Scientist: The target is an archaeal DUF424 family protein: MDNILIRVHESYRWVVAVCDTDVFGRKLVDSGVGSRQSAVEGQEGESRRVLDVSGDFFKGEEFNEIEARGEIVRCANEDATFNFVGKDSVELAKELGIVKDEGVMEIEGVPVALVLL

The starting design is an 88-residue minibinder: GKFRPKRAAFIDEYGYIGSAVIDQDDDGNVHLILQYQNKVLDKKMTLDEYDEYFSNPEASKEFLKRLSEEYPDFDLDEDFIDAVVELN

Computed backbone of the complex, before any changes:
Amino acid sequence: MDNILIRVHESYRWVVAVCDTDVFGRKLVDSGVGSRQSAVEGQEGESRRVLDVSGDFFKGEEFNEIEARGEIVRCANEDATFNFVGKDSVELAKELGIVKDEGVMEIEGVPVALVLL
Amino acid sequence: GKFRPKRAAFIDEYGYIGSAVIDQDDDGNVHLILQYQNKVLDKKMTLDEYDEYFSNPEASKEFLKRLSEEYPDFDLDEDFIDAVVELN
């Protein structure tokens, strides 16, 4: 696993942004590539999703796999919410039991998971 | 009595993902924690203020609109405001 970026936004309940280093700097838009086909009645013409991974929210410190596991567990013990973006970040979250497969979405083929307590 | 945390995630009309968490701290104060357009806000209030602001949907809307004015980086749209109102 390449290093990942982790940014802790300290509030009463922490908001933690976790992303793959090769995803940082992108703006992901669900514009029909990998987005839901409207085989069902255009069920949410507003199902378009935008995730800006280029801003300060995801601008974190680099962690290797061992460090990242420790930091994510520390934040989870503080009942943090998480934003996981990228294959490595989401896979790590699944390995730690914080994210389940059904909680993973994709935007432009990039896995994304939002974890609320 | 005990306070039950409330939480929800939303997608606004522009496709941006946001979230809200409402929870009580150890001193009995209530925190509204908003994540929207890659920004985070933690608004602390007393339990009495929380009960007043979230006593009905119209009071909640007024409170959230004032909050948006207080923190102009949080350009809360109507869909996000409605979603937070519905948490209560």

Where do they meet?

Colleague: The structures and binding outcomes here are all computed, not measured. The binder presents a four-stranded sheet. At one end, its Gly15 makes a backbone hydrogen bond with target Val50. At the other, its Asp23, Asp25, His31 and Ile33 gather around target Tyr12. In between, binder Gln35, Asn38 and Val40 meet target Phe57, while binder Arg7 and Ala9 rest on target Leu116.

Scientist: The starting design is our reference until something improves on it. What does the first step, Glu86→Lys in helix 3, do?

Colleague: Predicted affinity is essentially unchanged. Neither side chain keeps a contact with the target, which probably explains why reversing the charge matters so little.

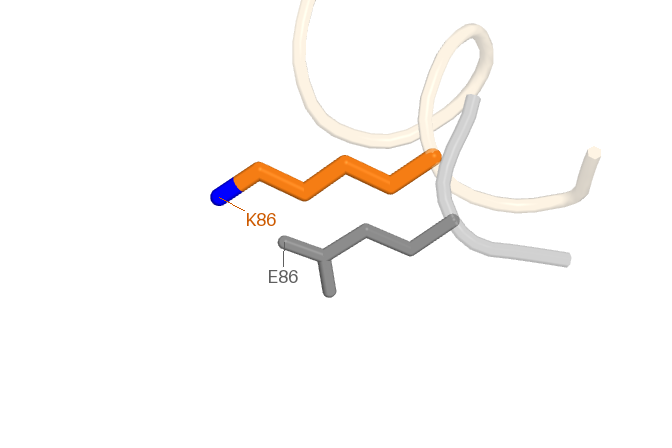
Glu86→Lys, with the old side chain gray and the new one orange; target residues, blue in close-ups, are too distant to appear. Dashes in these pictures mark polar contacts in a single prediction; the text follows the consensus of the predictions, so the two can differ.

Scientist: And Val21→Glu, in strand 2?

Colleague: Predicted affinity falls sharply. Valine only grazes target Arg13 and Thr81, and the mutant cannot be placed reliably. Partly burying a charge may cost more than the nearby arginine repays.

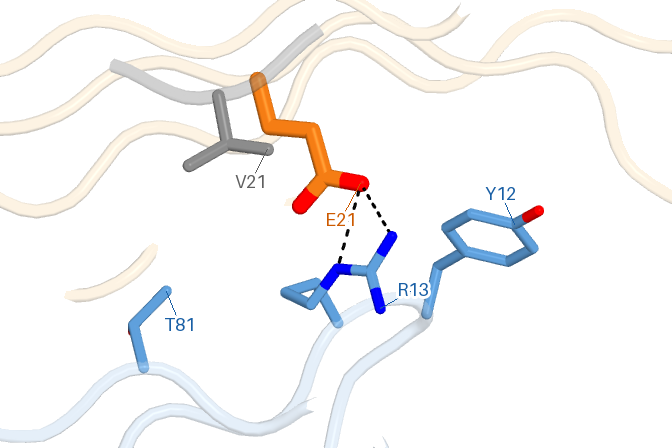
Val21→Glu beside target Tyr12, Arg13 and Thr81.

Scientist: What about Asp23→Glu, along the same strand?

Colleague: It is predicted to strengthen binding and becomes the reference. Glutamate keeps the packing against target Tyr12 and the salt bridge to Arg13, and now lies against that arginine too, plausibly thanks to its extra methylene. Elsewhere, binder Asn38 gains contact with target Asp52, while binder Gln24 loses its backbone hydrogen bond to target Tyr12.

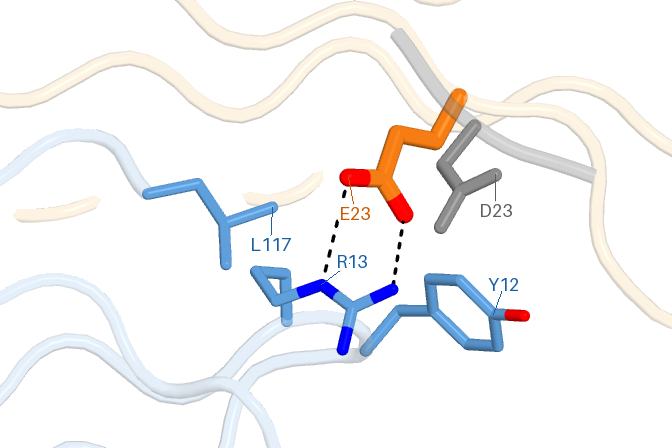
Asp23→Glu with target Tyr12, Arg13 and Leu117.

Scientist: How does Ser19→Thr, also in strand 2, fare?

Colleague: Predicted affinity is much higher, so this mutation is carried forward too. Serine merely brushes target Leu116, whereas threonine packs against it. Its added methyl and preference for strands may both contribute. Binder Arg7 also gains contacts with target Asp79 and Thr81, and the backbone of binder Tyr14 bonds to target Arg48, although binder Val40 leaves target Val15.

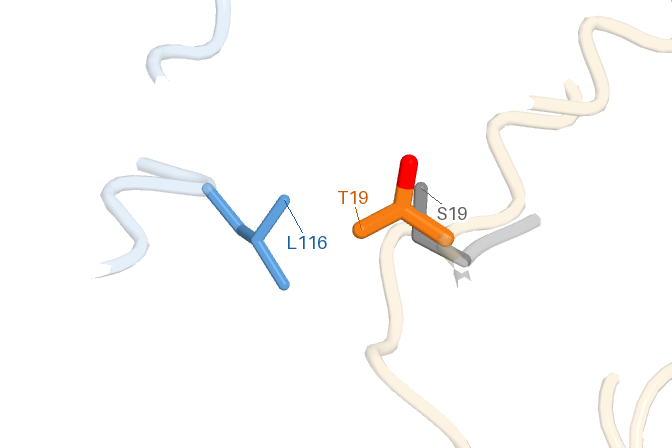
Ser19→Thr next to target Leu116.

Scientist: What happens with Arg7→Lys, in strand 1?

Colleague: Predicted affinity holds about level, and arginine stays. It contacts target Arg13, Thr81 and Leu116 and hydrogen-bonds to the Asp79 backbone; lysine bonds to the backbone of target Leu117 instead. Escaping the like charge of Arg13 may offset the lost packing.

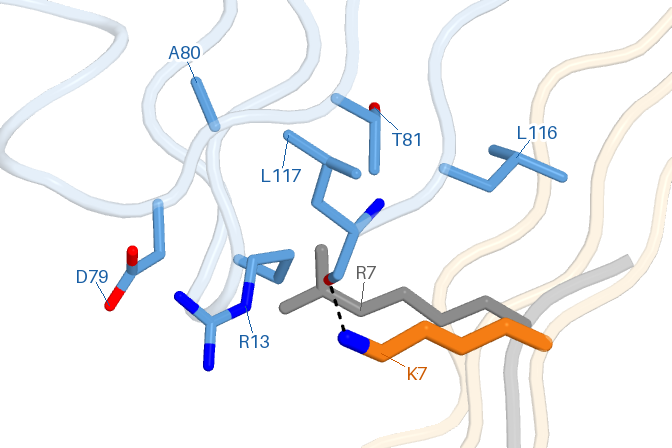
Arg7→Lys among target Arg13, Asp79, Thr81, Leu116 and Leu117.

Scientist: And Glu23→Phe?

Colleague: That is expected to reduce affinity greatly. No dependable pose emerges, but phenylalanine cannot replace glutamate's salt bridge to target Arg13, which suggests that charge matters here.

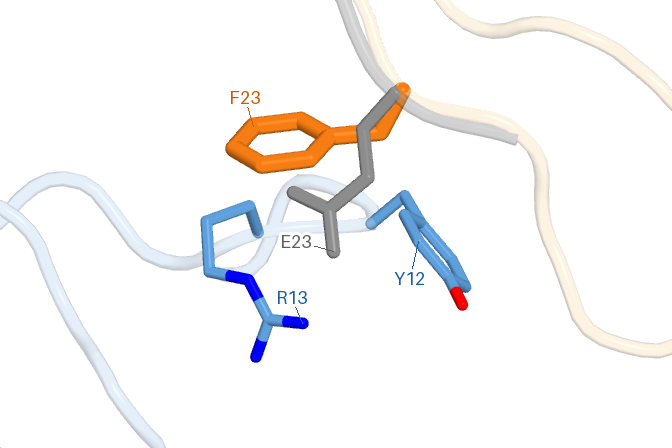
Glu23→Phe laid onto the earlier pose, with target Tyr12 and Arg13.

Scientist: What does His31→Ile do in strand 3?

Colleague: Predicted affinity drops steeply. Histidine lies against target Tyr12, while the mutant's placement is uncertain. A flat, polar ring may suit that tyrosine better than a branched aliphatic group.

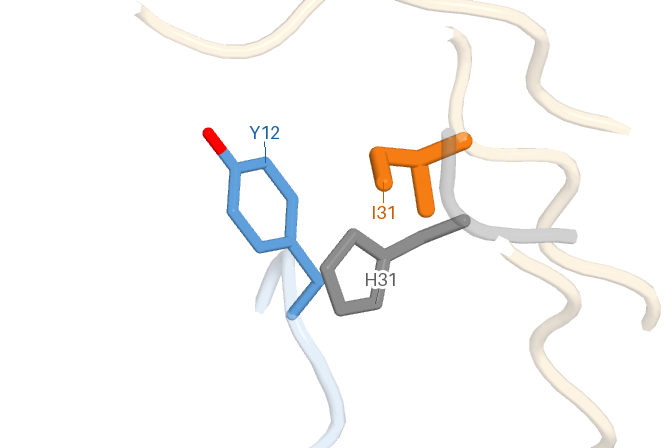
His31→Ile beside target Tyr12.

Scientist: How about Gly15→Met, in strand 2?

Colleague: It is predicted to weaken binding substantially. Methionine touches target Arg49 and Val50, but glycine's backbone hydrogen bond with Val50 disappears, as do the bonds from binder Tyr14 and Tyr16 to target Arg48 and Lys27. A side chain here seems to wedge the strands apart.

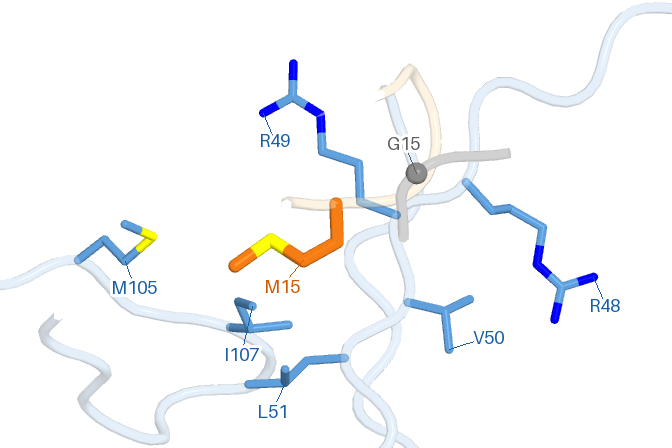
Gly15→Met with target Arg48, Arg49, Val50 and their neighbors.

Scientist: And Asn38→Leu, in the loop between strands 3 and 4?

Colleague: Predicted affinity is far lower, with no trustworthy pose. Asparagine hydrogen-bonds to target Asp52, including its backbone, and nestles against target Gly55 and Phe57. Leucine is similar in size but cannot make those bonds, a likely reason for the loss.

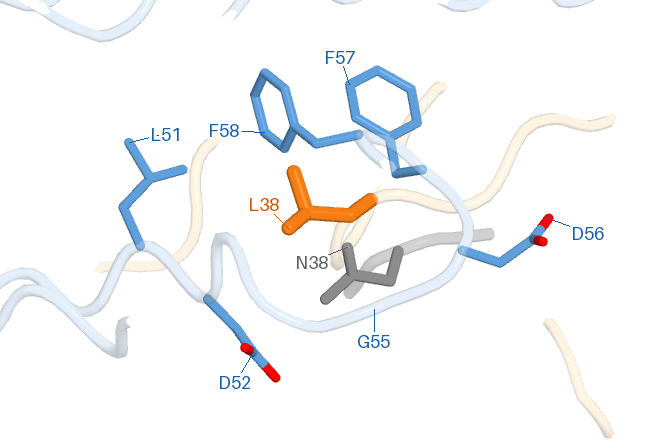
Asn38→Leu near target Asp52, Gly55 and Phe57.

Scientist: What comes of Ala9→Gln, in strand 1?

Colleague: This step is expected to hurt. Like alanine, glutamine only skims target Leu114 and Leu116, adding a faint touch on Met105. Meanwhile binder Arg7 loses target Asp79 and Thr81, and binder Val21 loses target Arg13, so the longer side chain may unsettle its neighbors.

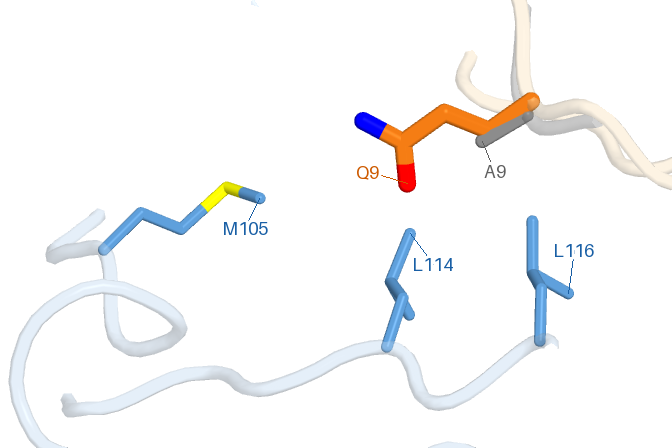
Ala9→Gln with target Met105, Leu114 and Leu116.

Scientist: Suppose Ala9→Pro comes with Asp42→Gln, in strand 4?

Colleague: Predicted affinity falls. Proline sits more snugly on target Leu116. Position 42 stays against target Ser11 but moves its hydrogen bond from the backbone of Tyr12 to that of Glu10, and binder Arg7 loses its bond to target Asp79. Proline often disrupts strands, but either mutation could be responsible.

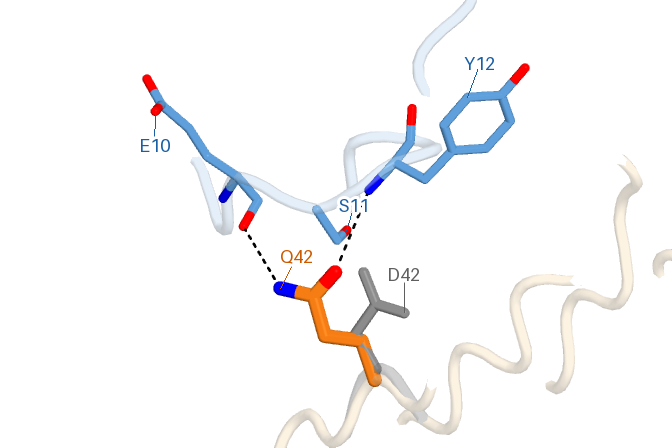
Asp42→Gln beside target Glu10, Ser11 and Tyr12.

Scientist: What about Asn38→Gly?

Colleague: It is expected to reduce affinity. The hydrogen bonds to target Asp52 vanish, leaving only a light touch on target Phe57. As with leucine, the missing amide is a plausible cause, although glycine costs less.

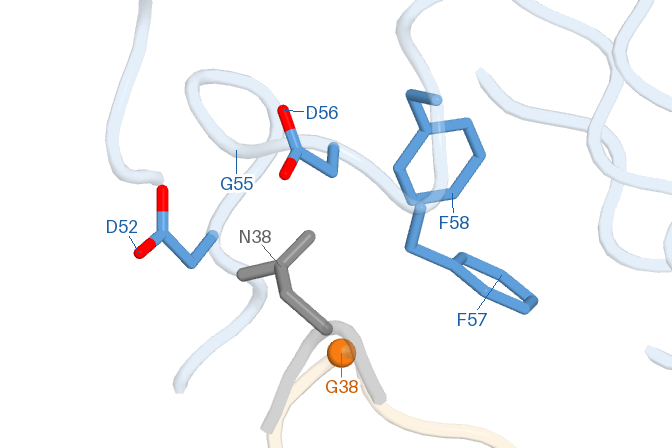
Asn38→Gly near target Asp52, Gly55 and Phe57.

Scientist: And Gln35→Asn, in strand 3, together with Asp42→Gln?

Colleague: Predicted affinity is much lower. The shorter residue 35 keeps target Phe57 but loses Val15 and the hydrogen bond to Asn83, while residue 42 retains its contacts. Binder Arg7 also lets go of target Asp79 and Thr81. Lost reach at 35 looks the likelier cause, though this step does not isolate it.

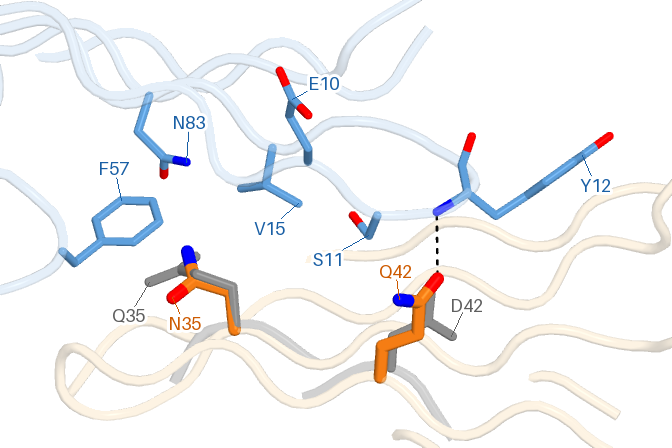
Gln35→Asn and Asp42→Gln with target Ser11, Tyr12, Val15, Phe57 and Asn83.

Scientist: How does Ala9→Met do?

Colleague: It is predicted to weaken binding. Methionine settles onto target Leu114, but binder Arg7 loses target Arg13, Asp79 and Thr81. Every variant replacing Ala9 loses that Asp79 bond, perhaps a sign that the sheet sits differently.

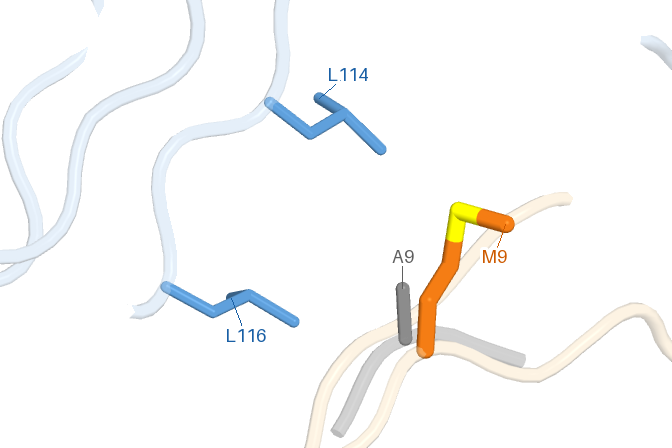
Ala9→Met beside target Leu114 and Leu116.

Scientist: And Asp26→Tyr, in the loop after strand 2?

Colleague: Predicted affinity hardly moves, so the reference stands. Either residue makes only glancing contact with target Tyr12.

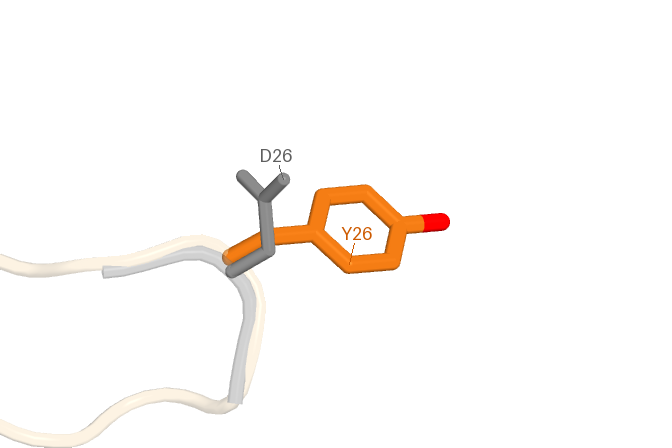
Asp26→Tyr, with no target residue near enough to draw.

Scientist: What about Ala8→Phe in strand 1, with Tyr14→Glu in the following loop?

Colleague: Predicted affinity rises, and both mutations join the reference. The contacts do not explain why: residue 8 still just brushes target Leu116, residue 14 keeps its backbone bond to target Arg48, and binder Asn38 loses target Phe57. Glutamate may complement the target's nearby arginines, but neither mutation can be credited alone.

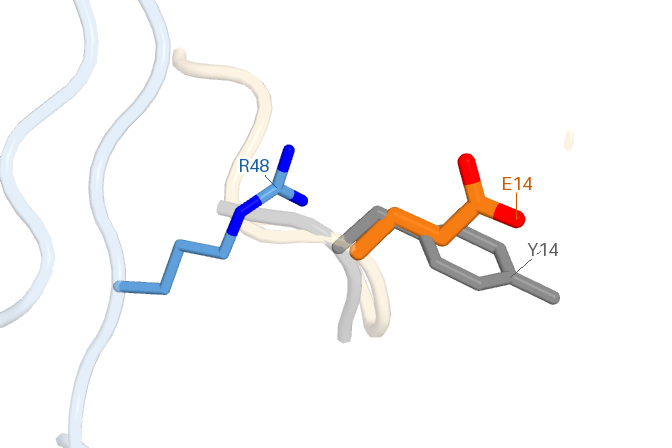
Tyr14→Glu next to target Arg48.

Scientist: What does Gly15→Asp do?

Colleague: It is expected to hurt badly, and the binder finds no convincing pose. Despite the target's arginines nearby, aspartate probably obstructs the backbone pairing that glycine makes with target Val50.

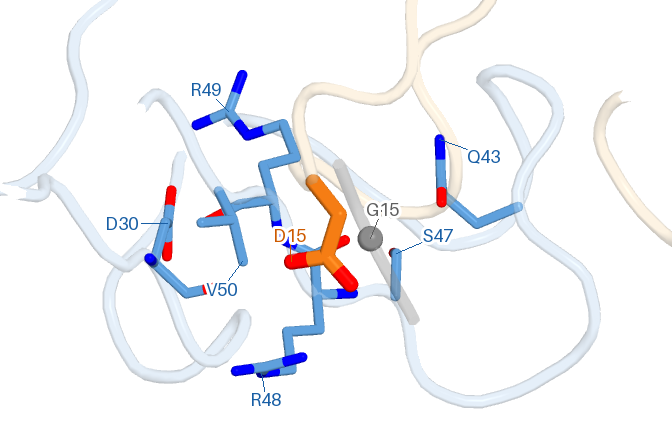
Gly15→Asp laid onto the earlier pose, with target Asp30, Arg48, Arg49 and Val50.

Scientist: And Gly15→Trp with Asp26→Ile?

Colleague: Predicted affinity falls a long way. Tryptophan trades the backbone bond with target Val50 for packing against Asp30, Arg49 and Ile107. The pose shifts, and binder Ile11 and Glu14 lose target Arg49 and Arg48. Residue 26 still only grazes target Tyr12, so the other Gly15 mutations make tryptophan the stronger suspect.

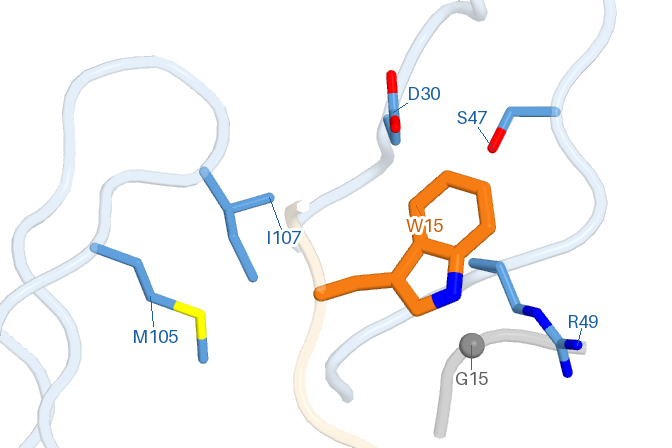
Gly15→Trp, with the old binder laid onto the new pose, near target Asp30, Arg49 and Ile107.

Scientist: How do Tyr16→Phe and Ile17→Trp fare together in strand 2?

Colleague: Predicted affinity is lower. Phenylalanine keeps contact with target Val50 but lacks the hydroxyl to bond with Lys27. Tryptophan reaches target Arg49, Leu51, Met105, Ile107 and Val112, yet isoleucine's backbone bond to Val50 goes, as does the bond from binder Gln35 to target Asn83. The added packing apparently fails to repay these losses, though each mutation's share is unknown.

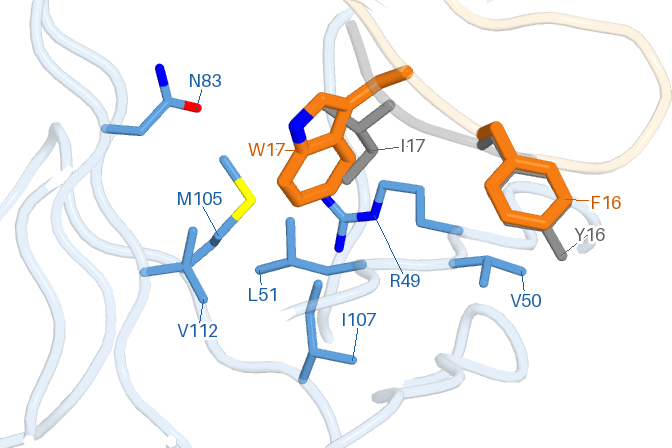
Tyr16→Phe and Ile17→Trp among target Arg49, Val50, Leu51, Met105, Ile107 and Val112.

Scientist: Which design is best overall?

Colleague: The one carrying Ala8→Phe, Tyr14→Glu, Ser19→Thr and Asp23→Glu. Its predicted affinity is far higher than the starting design's, and its interface is modelled with confidence: GKFRPKRFAFIDEEGYIGTAVIEQDDDGNVHLILQYQNKVLDKKMTLDEYDEYFSNPEASKEFLKRLSEEYPDFDLDEDFIDAVVELN

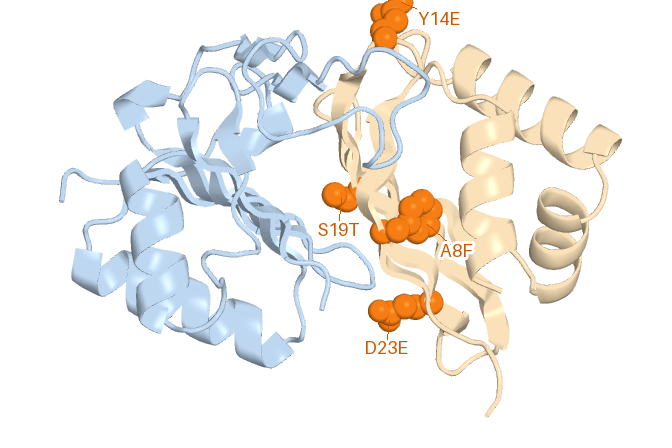
The final complex, with the target pale blue, the binder pale orange and side chains that differ from the start as orange spheres.

Scientist: So what does this target want from a binder?

Colleague: The predictions favor a strand that pairs with target Val50 through the backbones of binder Gly15 and Ile17, with Tyr16 bonding to target Lys27. They favor threonine at 19 against target Leu116, valine at 21, glutamate at 23 reaching target Arg13, and a histidine ring at 31 against target Tyr12. Amides suit 35 and 38, with glutamine reaching target Asn83 and asparagine bonding to target Asp52. Binder Phe8 and Glu14 are supported only as a pair, while Ile11, Ile33 and Val40 supply hydrophobic contacts that no step probes.

They disfavor adding a side chain at 15, enlarging Ala9, placing an acid at 21, or stripping the polar groups from 23 and 38. At this site, extra hydrophobic contact is not expected to help when it displaces the existing hydrogen bonds.